Swapping side chains on a minibinder for a bacterial thioesterase domain

The target, a bacterial thioesterase domain-containing protein: MQDMRSRTTTWIDPRASAAAHEGLSGLAWLEAIVAGRIPQPPISATLDFVIVEARHGFAAFEGTPGEHVLNPMGSVHGGYACTLLDSALGSAVMSVLDAGTAYGTVQIGVHLVRPIGVETGRVRCEARIVHRGRALATASGELVDREGRVLAHGTTTCALFPRARS

The starting design, a 79-residue minibinder: SLEDDKISAREDLEYFEDVLEETDDESIKQASAFLYLNPFDALPHMRLSDENYNKIVSYILAGKYREKIAFMREIVESR

Predicted starting complex, target first:
């Protein structure tokens, strides 16, 4: 039989994590995730990345892309970088929202500028708020390798709304 | 409660009005218009009939965002 690869992922019911968000500012919620008091979201288990830092107007994620995220040509799938940037960019927006405000992503733009492989190892994605308006927020970010080389960069536009729905 | 849902729905409409003031980018306006439909599905007392949903979508696809807002406000206030 062929050499099969397998991995196991587990996650906590996302509704329980959403409930833990109630009453917290966006930054306080992100800080709780970084501290391990609230679980990382299920996508983190699927793609092997986590939020590692959050500050007002800033978020950072780290990941180690493995064989399970390769494209058919043997490179890390561009969607891995896109998802990591989306997560970091959205978290930078979240970090400036009060407890009564949520966001939804309405646009993400990504430039993939250097190939990623399993040999790349740990990558880091930093995102910073650019503008926080009444109804729209924008952020920018970069994904870098261990030597600081830019692998991808991108932007987001998020629409803001009241958090009454959860 | 019905009153809590009406308050939330009104806030959503105000946020979308603010989007229209904050950008001239048509793609962001249209995407935002669709995003602000999701709350009406989540609010038990604000759920849209198929007929009303289809009419709202036709306004969005035509770029008639003020008509979309006005129609949805009528729905909220009629509940």

The site combines a largely hydrophobic strand surface on the target, including V106, L136, A159, L160, F161 and P162, with loops that carry the positively charged R134 and R165. The binder covers it with its first two helices. All structures and changes in binding described here are computed, and none is measured. Each mutant is compared with the parent sequence, meaning the best design up to that point.

What does D18S do in the binder's first helix? Prediction: it is expected to hurt. Binder D18 forms a salt bridge with target R134, and with serine there the complex cannot be modelled reliably. The lost charge pairing may matter in this particular sequence.

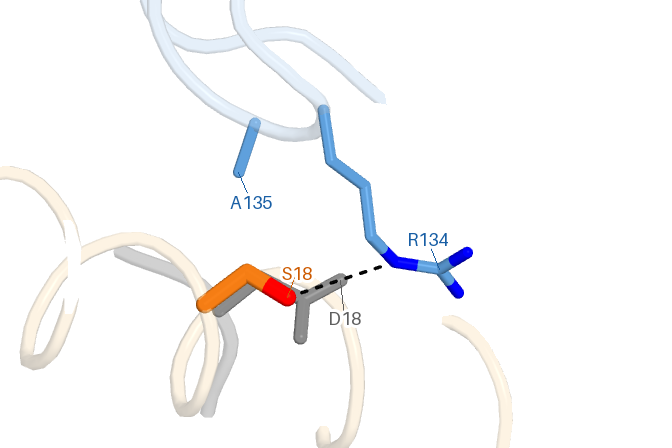
D18S beside target R134 and A135, with the old side chain in gray, the new one in orange and target residues in blue. Each close-up shows one of several predicted models, with close polar atoms joined by dashes; the text counts only contacts that most of the models share.

What about E77K, in the fourth helix? Prediction: the modelled interaction gets weaker. Binder E77 has no stable contact with the target, yet reversing its charge leaves the binder's placement uncertain. The contacts do not explain this.

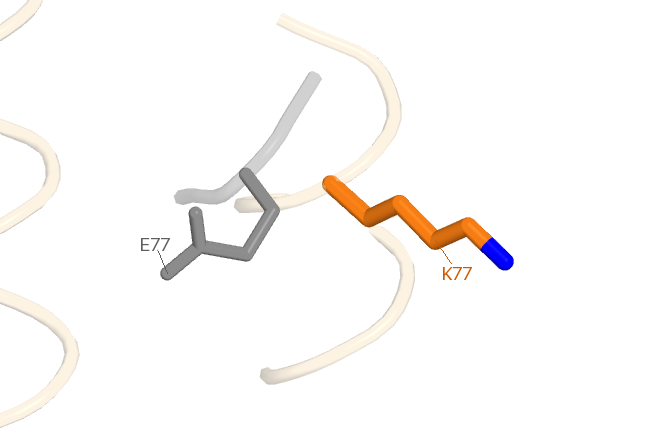
E77K, with no target residue near enough to draw.

How does D18T+E22Y fare? Prediction: a large loss. Besides the D18 salt bridge, this mutant removes binder E22, which hydrogen-bonds to the backbone of target R134, A135 and L136. No reliable complex emerges. A bulky tyrosine probably cannot mimic a carboxylate nestled against that backbone, though the effects of the swaps cannot be separated.

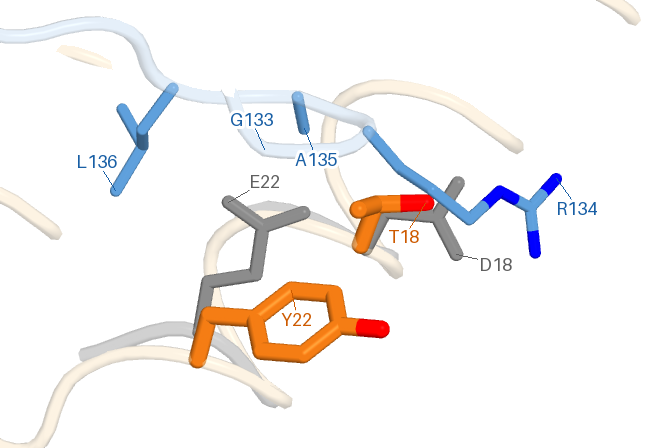
D18T+E22Y laid onto the earlier design's pose, with target G133, R134, A135 and L136.

What happens with D12Y, in the first helix? Prediction: it is expected to help. Binder position 12 trades a salt bridge with target R165 for packing against F161 and P162, likely good partners for an aromatic ring. Elsewhere, binder E11 pairs with target R165, binder E21 pairs with target R134, and binder L35 reaches target A159. The design thus seems to add nonpolar contact while still giving R165 an acidic partner. This mutant becomes the parent sequence.

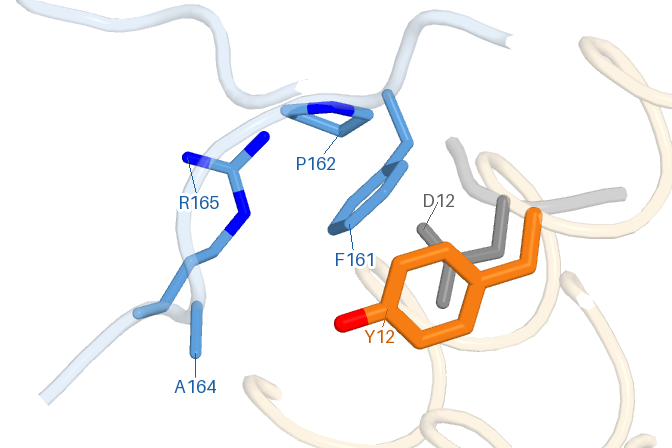
D12Y with target F161, P162, A164 and R165.

What is the effect of I28M, in the second helix? Prediction: strongly deleterious. Binder I28 sits among target V106, Q107, L136 and T157, while the methionine version finds no convincing fit. Both side chains are hydrophobic, so the compact, branched shape of isoleucine is probably what counts.

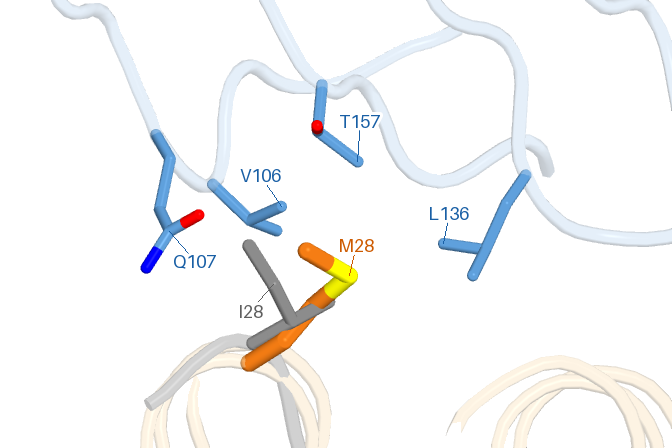
I28M among target V106, Q107, L136 and T157.

How does D4Q+A31V compare? Prediction: a loss. Binder D4 only grazes target R165, and glutamine makes no lasting contact. Valine at binder position 31 rests on target V106 as alanine does, but binder I28 loses target Q107 and binder L35 loses V106. The added bulk may displace the helix, although either swap could be responsible.

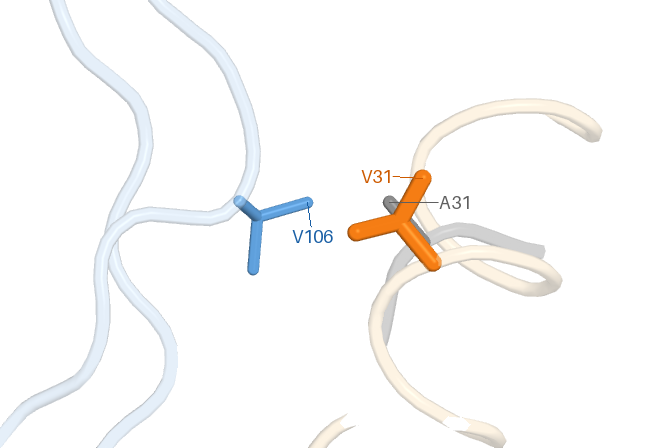
A31V facing target V106.

What does D18E change? Prediction: neutral. The longer glutamate keeps the packing and salt bridge with target R134 and also touches A135. That extra contact brings no clear computed benefit, so the parent sequence keeps D18.

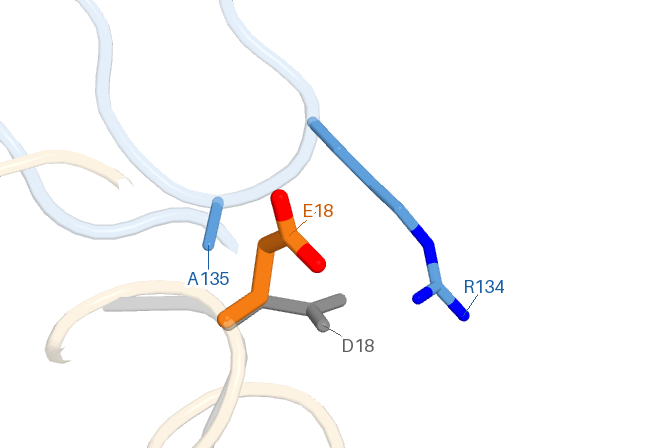
D18E beside target R134 and A135.

And A31I? Prediction: it is expected to impair binding. Isoleucine still meets target V106, but binder I28 again loses target Q107, and binder L35 loses target A159. Both valine and isoleucine here come with lost neighboring contacts, which suggests that a small residue lets the second helix lie close to the strands.

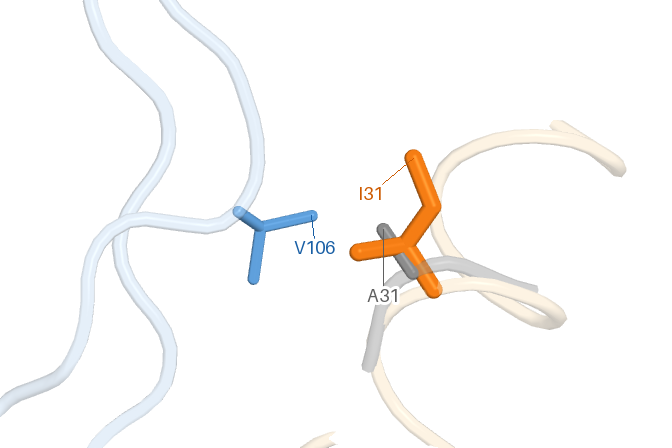
A31I facing target V106.

What follows from Y15E, in the first helix? Prediction: the modelled interaction gets much weaker. Binder Y15 lies across target A135, L160, F161 and P162, and with glutamate the binder has no well-defined position. The swap presumably removes a broad packing surface and sets a charge against nonpolar groups.

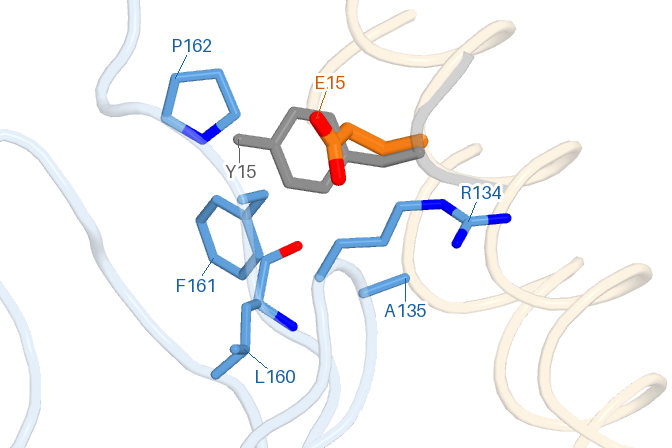
Y15E with target R134, A135, L160, F161 and P162.

How does the second helix respond to S32M? Prediction: a large loss. Binder S32 lightly brushes target V106, L136 and A159. Methionine would suit those neighbors chemically, yet the mutant yields no dependable complex. There may simply be too little room for a long side chain.

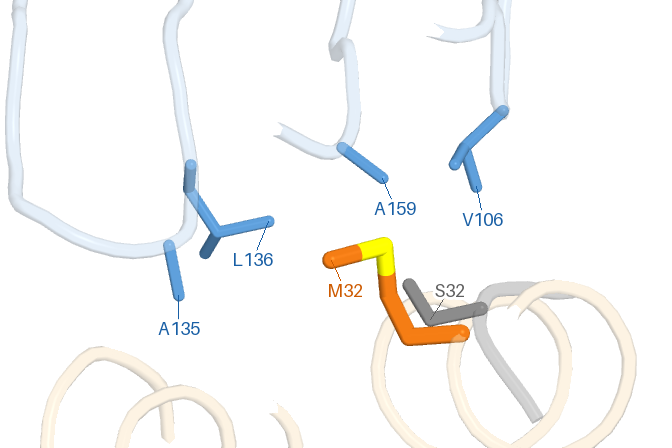
S32M with target V106, A135, L136 and A159.

What does D18S do now that the parent sequence carries Y12? Prediction: beneficial. Serine replaces the packing and salt bridge at target R134 with a hydrogen bond. Binder S8 also gains a hydrogen bond to the backbone of target R165, and binder P39 meets target F161. The same swap is a predicted loss in the starting design, so its effect depends on D12Y. Perhaps the salt bridge from binder E21 to R134, which appears with Y12, makes the charge at position 18 dispensable. D18S is carried forward.

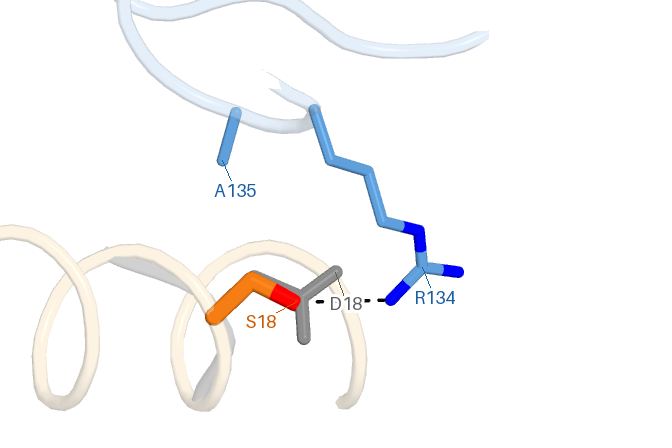
D18S next to target R134 and A135.

What comes of D5A+P39L? Prediction: the modelled interaction gets stronger. Binder position 5 has no lasting target contact before or after. Leucine at binder position 39 lies against target F161, as proline does, while binder Y36 loses its contact with F161. The contacts offer no clear explanation. Alanine and leucine both favor helices more than the residues they replace, which may help, but neither swap is tested alone. Both join the parent sequence.

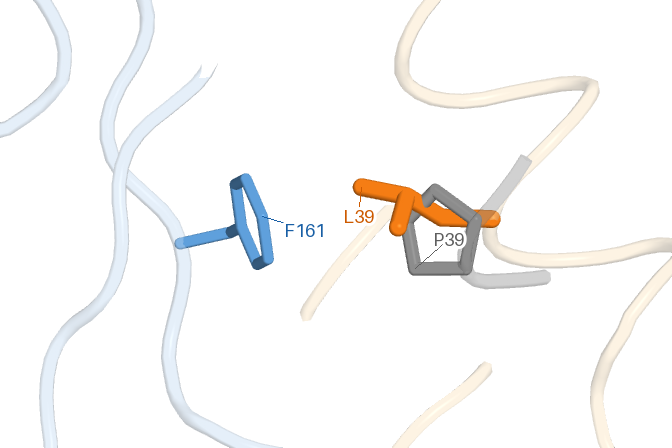
P39L beside target F161.

What about S1F+D4V, at the binder's N terminus? Prediction: the pair is expected to hurt. Neither serine nor phenylalanine at position 1 engages the target. Binder D4 now leans on target R165, a contact that valine gives up, and the hydrogen bond from binder S8 to the R165 backbone also disappears. A looser hold on this loop is a plausible cause, though neither swap can be singled out.

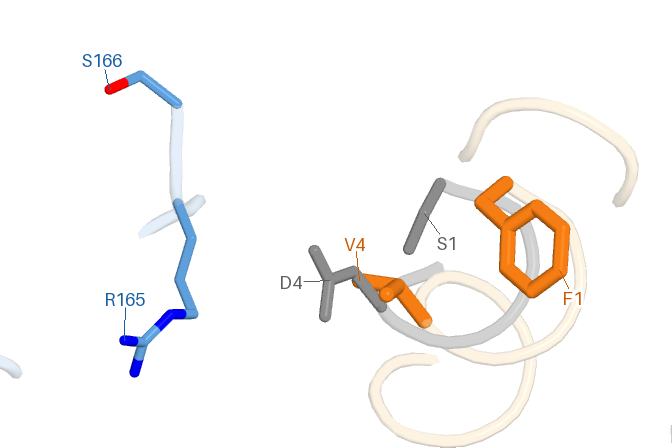
S1F+D4V with target R165 and S166.

How does L43F, in a binder loop, turn out? Prediction: deleterious. Leucine only skims target A164, whereas phenylanaline packs against it. The closer contact does not account for the result, and it shows that touching more of the target need not improve predicted binding.

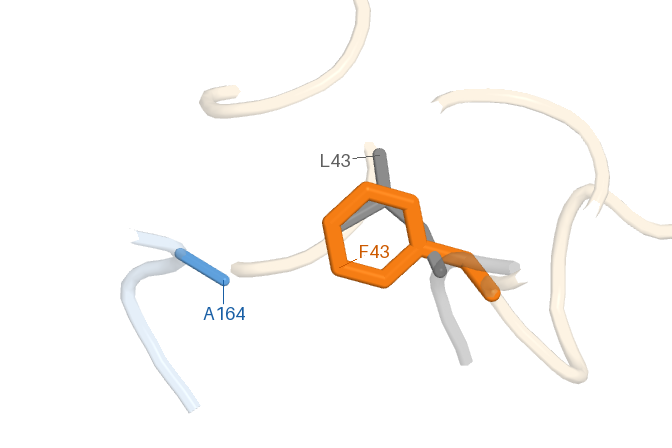
L43F beside target A164.

What happens with Y15D? Prediction: it is expected to impair binding severely. In the parent sequence, Y15 spans target R134, A135, L160, F161 and P162, and the aspartate mutant cannot be placed with confidence. As with glutamate, an acid seems unable to stand in for the ring, even with an arginine nearby.

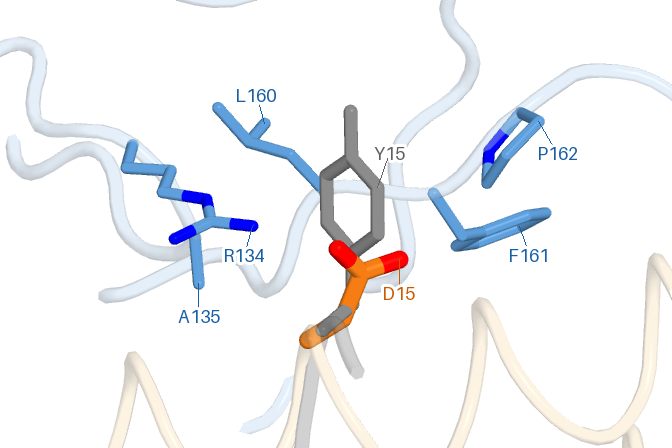
Y15D with target R134, A135, L160, F161 and P162.

The best design overall carries D5A+D12Y+D18S+P39L, a large predicted gain over the start with a confidently modelled interface. Its sequence: SLEDAKISAREYLEYFESVLEETDDESIKQASAFLYLNLFDALPHMRLSDENYNKIVSYILAGKYREKIAFMREIVESR

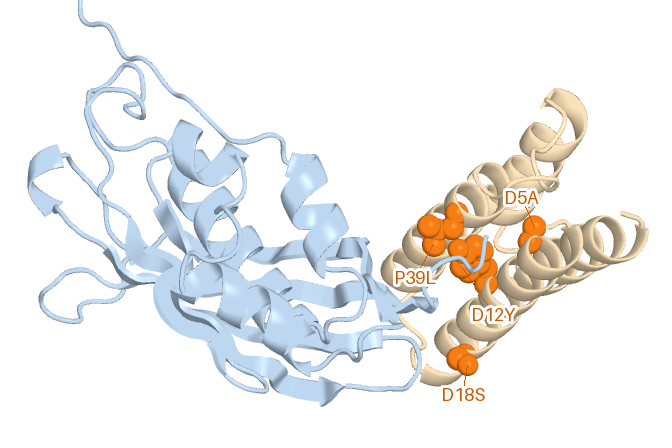
The whole final complex, with the target in pale blue, the binder in pale orange and side chains that differ from the start as orange spheres.

The predictions favor a binder that covers this target's hydrophobic strands with closely fitting side chains. In the first helix, that means aromatic rings: Y15 across target A135 and L160 to P162, and Y12 against target F161. In the second, it means a branched I28 near target V106 and L136, with small residues at positions 31 and 32. Binder L35, Y36 and L39 complete the modelled packing around target A159 and F161, although their individual contributions are untested.

Polar contacts hold the target's loops. The favored design keeps binder E22 against the backbone of target R134 to L136, and binder D4, S8 and E11 around target R165. Serine is preferred at binder position 18 only with Y12 present, and its hydrogen bond to R134 is not among the final contacts. The predictions argue against acids at position 15, methionine at 28, extra bulk at 31 or 32, phenylalanine at 43 and, at least in the starting design, lysine at 77.